The binder covers a mostly helical face of the flagellar protein FliJ from Pseudomonadota, where stretches from near both ends of the chain lie together. Leucines, alanines and phenylalanines form a nonpolar strip there, bordered by arginines and other polar residues.

Target sequence: MPPRPALDSLQRLAEFGADAASREVGQRLHRLRNEEERLHQINGYLQHYERLAADAGQALTLGMITDRRRFTERLREAARQQQKLVVEEERRYQQQLARWREARAQALSLQRFNERRREEADEQLARREQRQLDEIGLRRTAGPAGTMGG

Starting minibinder sequence: MSEEELKEELKEIIEFLLDFLEELGPFGEEPKRLVEEFKADPDLDPEELELGISVLRLFRPNFFRQQKELGNLPKKYYEWDEEEDEFVLVEEE

Predicted complex (target, then binder):
């Protein structure tokens, strides 16, 4: 018996959905890594600038100290805002990852369901074919009337 | 749920999904064909109806509408690797 097209189509839909969800996770992960890299760069600039400023401390006027403090404060604020973007993008990534896991699990479950249905159909067909072969053998052993004359 | 309730819920999900797929243009053509082939079977039993609802419900939260812009993928992107059981970075060929 041929496989049922509707269930095969549903399996393909589930696989299409899992594939699409996988691409969205990849996009979210890429965005997350980009935001993390930006934060790393900001923190690196902040650390480097603070090190350079410490080394130049004797040459600084009060005005230069005040300007450095304002610049450092703005840089720290940028780091805090970037950290918030990282947290937000991590949340969105985790949400999409959960959606993909669900879609993948359903695609795998449907694949196993369809495999079992196909195996059951093949087994039933094999039993019918064996019974037909056994019936043919019984008719041959019972024989046409001509062979009994011999 | 009764078999009649399952059929009505499935019909409703299919109607919304086909609307989304039509908005996707060429990207939606293959999944639209598959939905229509699934819809055409008059002999789905309750277990098969429940499976249909489960699979198609994943698409209802505007799943594809949010990702309609397929040209937004960067030259480097992450892809699921079945052997490593993780997303790995892939570079565009």
């Amino acid at each position: 018996m041929p496989p049922r097209p509707a269930l095969d189509s549903l399996q393909r839909l589930a696989e299409f959905g899992a594939d699409a969800a996988s691409r969205e996770v990849g996009q979210r992960l890429h965005r997350l890594r980009n935001e993390e890299e930006r934060l790393h760069q900001i923190n690196g600039y902040l650390q480097h600038y603070e090190r350079l400023a410490a080394d130049a401390g004797q040459a600084l006027t009060l005005g230069m100290i005040t300007d450095r403090r304002r610049f450092t404060e703005r840089l720290r604020e940028a780091a805090r805002q970037q950290q918030k973007l990282v947290v937000e993008e991590e949340r969105r990534y985790q949400q999409q990852l959960a959606r993909w896991r669900e879609a993948r699990a359903q695609a795998l479950s449907l694949q196993r369901f369809n495999e079992r249905r196909r195996e059951e159909a093949d087994e039933q067909l094999a039993r019918r074919e064996q019974r037909q072969l056994d019936e043919i053998g019984l008719r041959r052993t019972a024989g046409p009337a001509g062979t009994m004359g011999g | 749920m009764s078999e009649e309730e399952l059929k009505e819920e499935l019909k409703e999900i299919i109607e919304f999904l086909l609307d989304f797929l039509e908005e996707l243009g060429p990207f939606g053509e293959e999944p639209k064909r598959l939905v229509e082939e699934f819809k055409a079977d008059p002999d789905l039993d309750p277990e098969e109806l429940e499976l249909g609802i489960s699979v198609l419900r994943l698409f209802r939260p505007n799943f594809f509408r949010q990702q309609k812009e397929l040209g937004n993928l960067p030259k480097k992107y992450y892809e699921w690797d079945e052997e490593e059981d993780e997303f790995v970075l892939v570079e565009e060929e």

The binder's helices 2 and 3 lie along this strip, with an acidic loop between them. Every structure and outcome here is a computational prediction, and none comes from an assay.

## Variant 1: helix 2

L34F+F38K is far less likely to bind than the start, by the model. Originally, binder Leu34 rests against target Ser9, Arg12 and Leu13, and binder Phe38 covers Ala6 and Leu10. The variant has no reliable pose, but a lysine plausibly suits that nonpolar patch poorly.

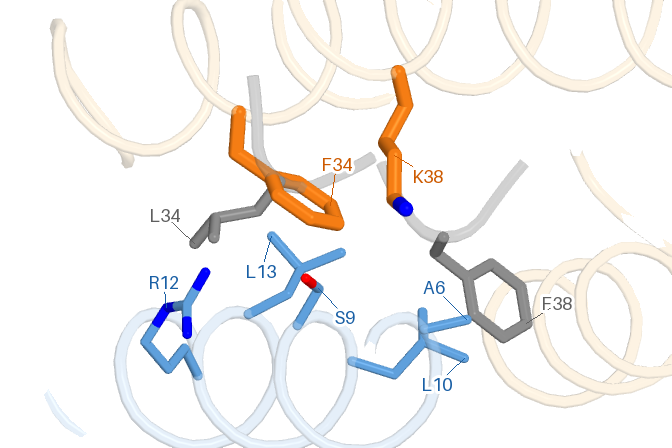
L34F+F38K beside target Ala6, Ser9, Leu10, Arg12 and Leu13, with old side chains gray, new ones orange and target residues blue. These views use one predicted model apiece and draw its polar contacts as dashes; the text follows the consensus of the predictions, so the two can differ.

## Variant 2: N-terminus and helix 3

S2T+L58S+Q66E raises the predicted likelihood of binding and becomes the running best. Binder Leu58 lay against target Glu102, Ala103 and Gln106; the smaller serine hydrogen-bonds to Gln106, as binder Ser54 now does too. Binder residue 66, which only grazed target Arg99, now meets Ala20 and forms a salt bridge with Arg23. Residue 2 stays off the interface, so the new polar pairings probably explain the gain.

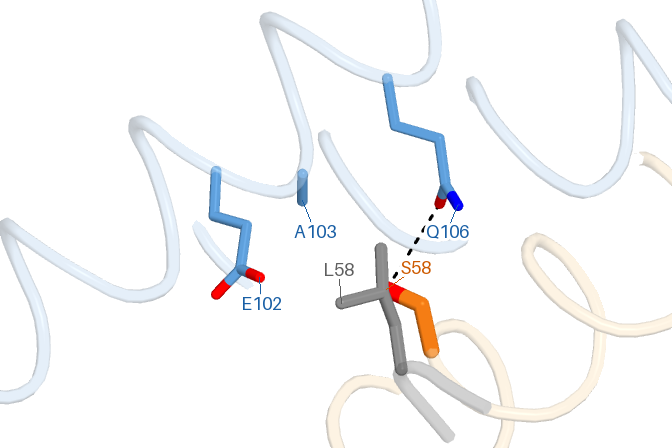
L58S with target Glu102, Ala103 and Gln106.

## Variant 3: positions 38, 47 and 59

With F38K+E47D+F59Y, the model finds binding far less likely. In the running best, binder Glu47 reaches target Phe113 and Arg117, while Phe59 lies on target Leu13 and Phe16. No dependable pose emerges, as in the earlier variant carrying Lys38, though any of these mutations could contribute.

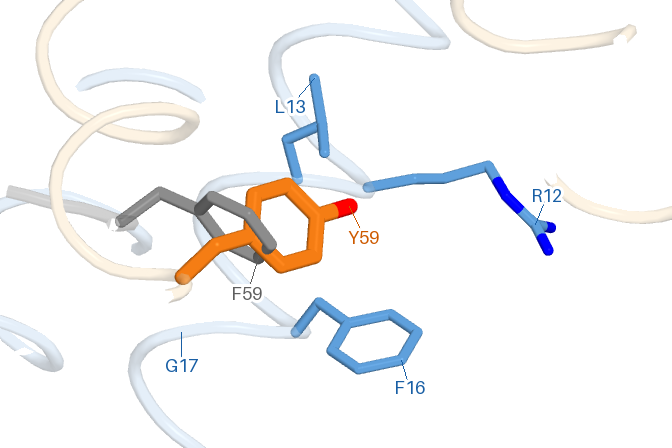
F59Y, laid onto the earlier pose, with target Arg12, Leu13, Phe16 and Gly17.

## Variant 4: positions 30, 37 and 54

E30D+E37D+S54R is much less likely to bind, by the model, and its placement is uncertain. Binder Glu30 had touched target Phe16, Glu37 had hydrogen-bonded to Ser9, and Ser54 to Gln106. The shorter aspartates may fall short of their partners, and arginine may crowd the serine's site.

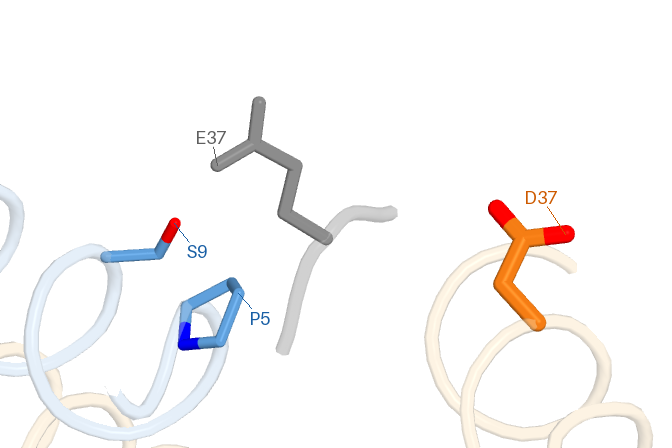
E37D, laid onto the earlier pose, with target Pro5 and Ser9.

## Variant 5: helix 2 and the loop

For L34I+D45F, the computed chance of binding drops sharply. Binder Ile34 keeps leucine's partners, but Phe45 merely leans on target Arg4 and Arg117, where aspartate had a salt bridge to Arg117. Binder Asp41 also loses its bridge to Arg4, suggesting that charge pairing along the loop matters.

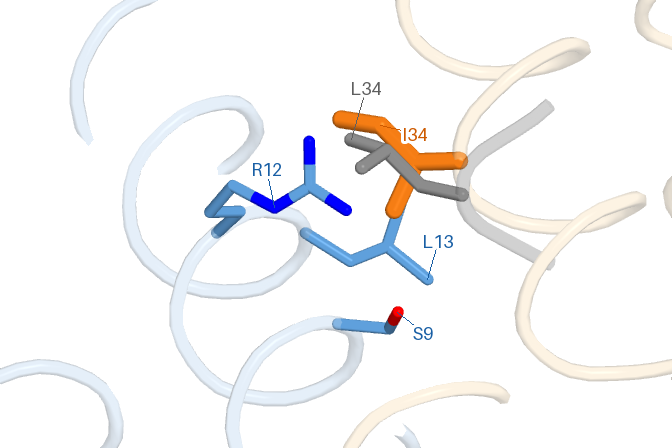
L34I with target Ser9, Arg12 and Leu13.

## Variant 6: positions 34, 37 and 59

L34R+E37Q+F59L leaves predicted binding about unchanged, and the running best stands. Binder Arg34 retains leucine's contacts and pairs with target Asp8, perhaps offsetting its closeness to positive Arg12. Binder Gln37 preserves the hydrogen bond to Ser9, and Leu59 keeps target Leu13 while giving up Phe16.

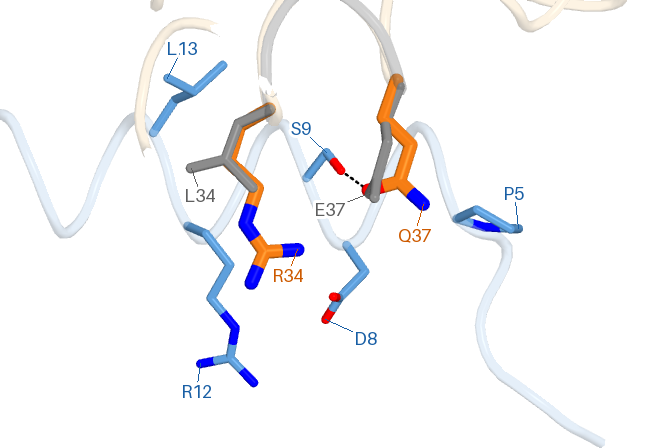
L34R+E37Q with target Pro5, Asp8, Ser9, Arg12 and Leu13.

## Variant 7: positions 31, 38 and 58

The model rates P31I+F38V+S58Y far less likely to bind. Binder residue 31 moves from target Phe16 to Leu13, and the small Val38 loses Leu10 and only brushes Ala6. Binder Tyr58 exchanges the Gln106 hydrogen bond for contact with Ala21 and Ala103. Thinner nonpolar cover and the lost bond may both count.

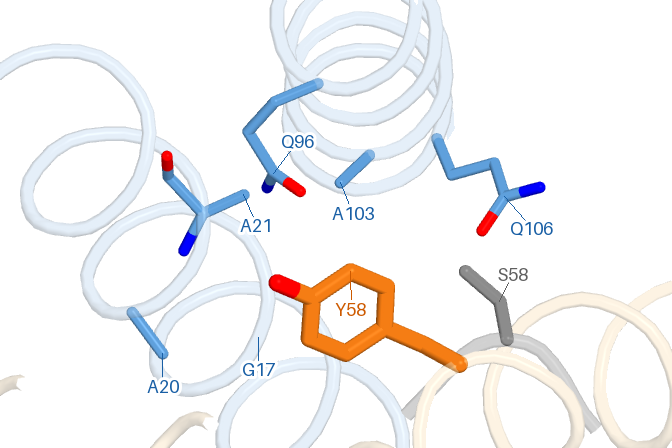
S58Y with target Gly17, Ala20, Ala21, Gln96, Ala103 and Gln106.

## Variant 8: three glutamates

E30L+E66A+E69Y makes binding far less likely in the model, which finds no convincing pose. Binder Glu30 had touched target Phe16, Glu66 had paired with Arg23, and Glu69 with Arg31, despite sitting near Glu24. Neither alanine nor tyrosine can form those salt bridges, which may be part of the cost.

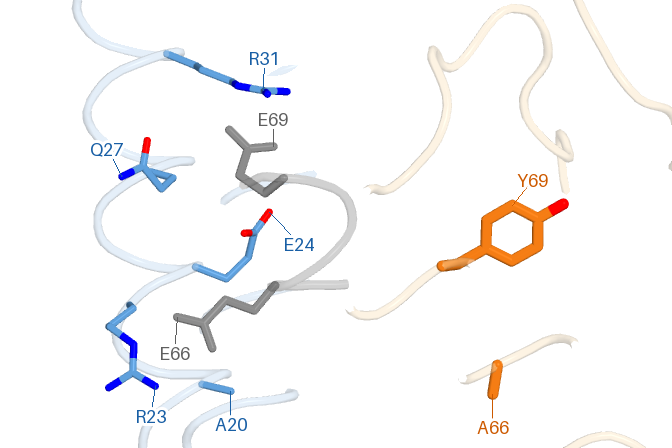
E69Y+E66A, laid onto the earlier pose, with target Ala20, Arg23, Glu24, Gln27 and Arg31.

## Variant 9: helix 3

Binding is predicted to be far less likely with E48R+F63L. Binder Glu48 bridged target Arg4 and Arg117; arginine instead sets like charge against both, and binder Asp45 and Glu47 lose Arg117 too. Repulsion is the likely culprit, although binder Leu63 also gives up the contact with target Phe16.

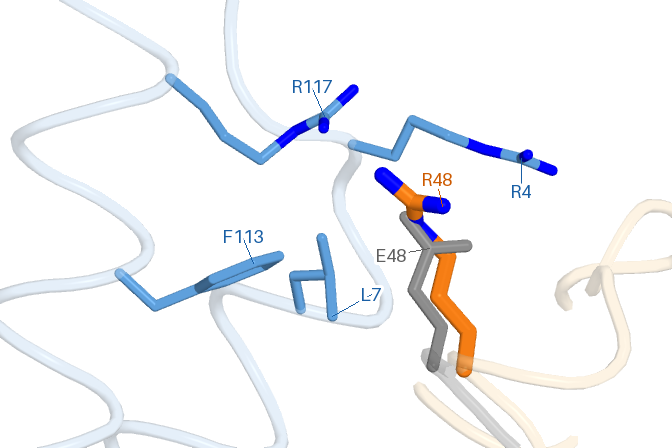
E48R with target Arg4, Leu7, Phe113 and Arg117.

## Variant 10: positions 33 and 52

R33E+G52R is less likely to bind, by the model. Binder residue 33 has no lasting target contact in either form. Binder Arg52 presses on target Leu10, which glycine hardly reached, but brings positive charge near Arg4, probably outweighing the added contact.

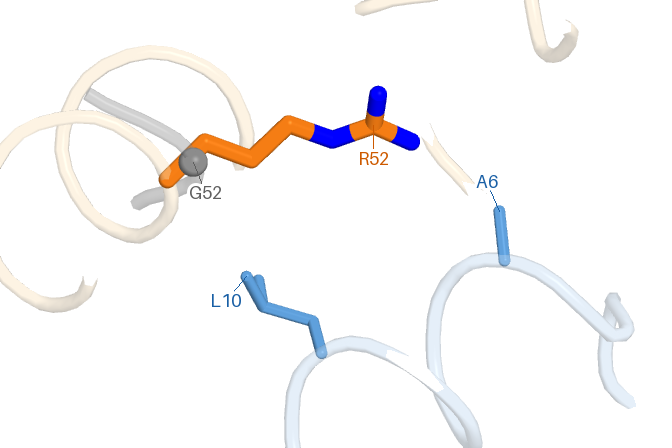
G52R with target Ala6 and Leu10.

## Variant 11: two acidic side chains

E37A+D45N lowers the modelled likelihood of binding. Binder Ala37 cannot hydrogen-bond to target Ser9, and neutral Asn45 drops away from Arg117, which also loses its bridge to binder Glu47. A new hydrogen bond from binder Gln67 to Glu24 apparently fails to compensate.

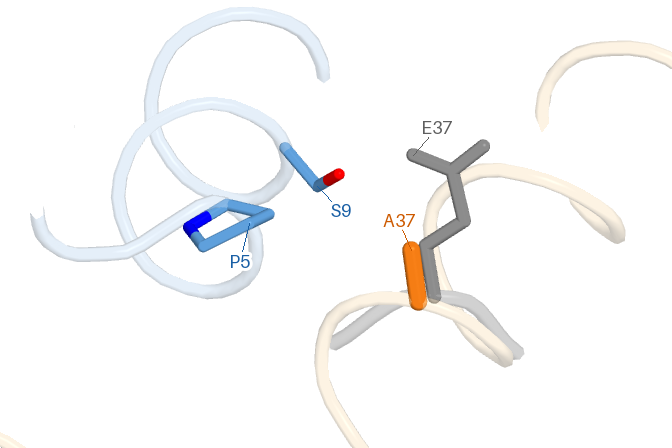
E37A with target Pro5 and Ser9.

## Variant 12: the loop and position 65

By the model, L44M+D45F+R65W is less likely to bind. Binder residue 44 remains marginal, and Trp65 loses touch with target Arg99, removing both a contact and a like-charge pairing. Binder Phe45 and Glu47 form no bridge to Arg117, again pointing to the value of the acidic cluster.

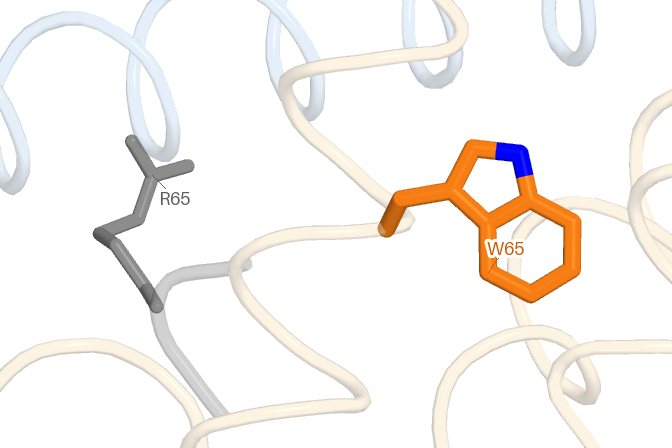
R65W, with the old binder laid onto the new pose and no target residue close enough to draw.

## Variant 13: positions 37, 38 and 47

E37H+F38L+E47Y comes out less likely to bind in the prediction. Binder His37 keeps the hydrogen bond to target Ser9, but Leu38 no longer reaches Leu10. Binder Tyr47 holds Phe113 without pairing with Arg117, and Asp45 and Glu48 lose that arginine as well. The losses at 38 and around 47 seem the likelier causes.

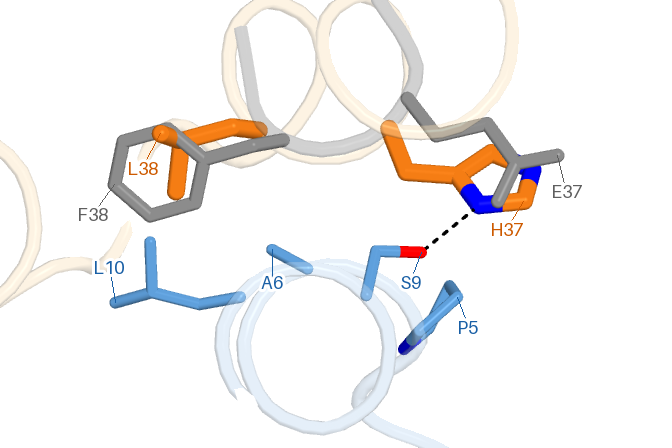
E37H+F38L with target Pro5, Ala6, Ser9 and Leu10.

## Variant 14: positions 28 and 69

G28A+E69R is more likely to bind, by the model, and takes over as the running best. Binder Glu69 paired with target Arg31 but sat near negative Glu24; arginine instead forms a salt bridge with Glu24 and lies against Gln27. That charge match plausibly helps. Binder Ala28 makes no steady contact, though it could stabilize helix 2.

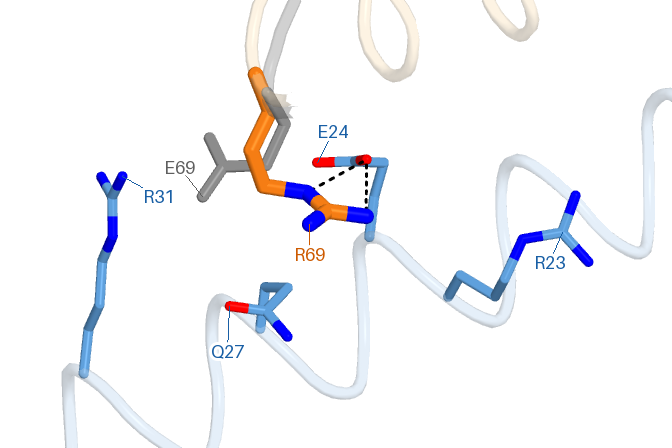
E69R with target Arg23, Glu24, Gln27 and Arg31.

## Variant 15: positions 59 and 65

F59Y+R65Y is predicted to be far less likely to bind, and the binder shifts on the target. Binder Tyr59 keeps target Leu13 but loses Phe16 and Gly17, Tyr65 leaves Arg99, and Glu66 parts from Arg23. Since the variant with Leu59 also lost Phe16 yet held level, the added hydroxyl may be what fits badly in this nonpolar spot.

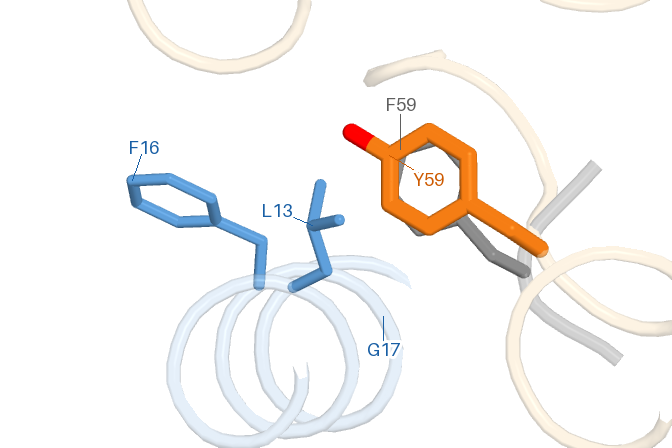
F59Y with target Leu13, Phe16 and Gly17.

## Variant 16: positions 43, 51 and 58

With D43K+L51F+S58I, the computed likelihood of binding falls. Binder Phe51 extends leucine's contact with target Phe113 to Ser109 and Leu110. However, binder Lys43 loses the backbone hydrogen bond to Arg4, and Ile58 touches Ala103 and Gln106 without bonding to either. The extra packing seems not to repay those polar losses.

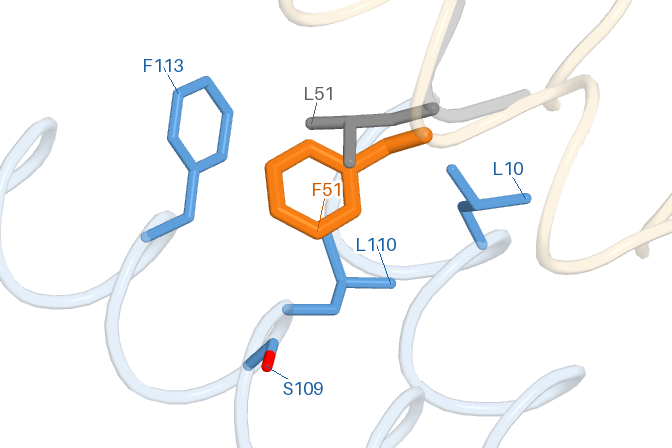
L51F with target Leu10, Ser109, Leu110 and Phe113.

## Variant 17: positions 66 and 69

E66Q+R69E leaves the design less likely to bind, by the model. Both binder positions revert to their starting residues: Gln66 keeps target Ala20 but loses the bridge to Arg23, and Glu69 faces Glu24 with like charge. This supports the value of the two charge pairs, without separating them.

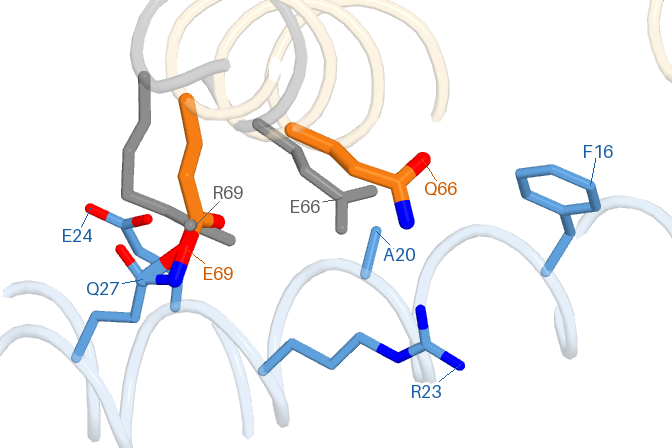
R69E+E66Q with target Phe16, Ala20, Arg23, Glu24 and Gln27.

## What this target wants

The best design overall is variant 14, carrying S2T+G28A+L58S+Q66E+E69R. It is far more likely to bind than the start, by the model, and its predicted interface is confident.

Final sequence: MTEEELKEELKEIIEFLLDFLEELGPFAEEPKRLVEEFKADPDLDPEELELGISVLRSFRPNFFREQKRLGNLPKKYYEWDEEEDEFVLVEEE

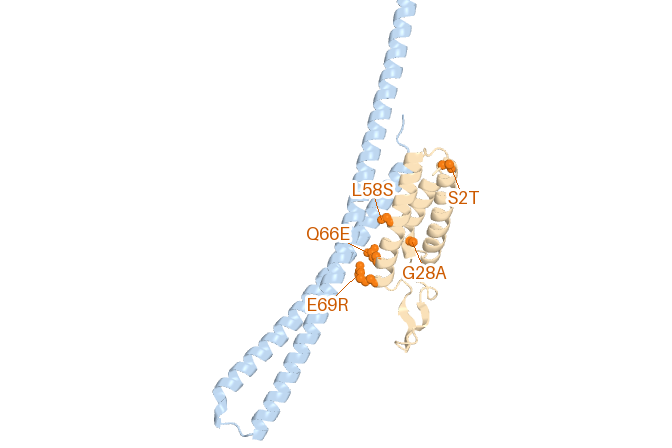
The final complex, with the target pale blue, the binder pale orange and side chains that differ from the start as orange spheres.

Because mutations always came in groups, individual preferences are inferences. The predictions favor a nonpolar center, with binder Phe38 over target Ala6 and Leu10, Leu34 and Val35 on Leu13, Leu51 on Phe113, and Phe59 and Phe63 at Phe16. Arginine at 34 and leucine at 59 appear tolerable, at least together with Gln37.

Around that center, they favor matched polar groups: acidic binder residues at 41, 45, 47 and 48 for target Arg4 and Arg117, Glu66 for Arg23, and Arg69 for Glu24. Small serines at binder 54 and 58 suit target Gln106, and glutamate or glutamine at 37 suits Ser9.

The changes to avoid, on these predictions, are positive charge near target Arg4 and Arg117, loss of the binder's acids there, a smaller or charged residue at binder 38, bulk at 58, and tyrosine at 59.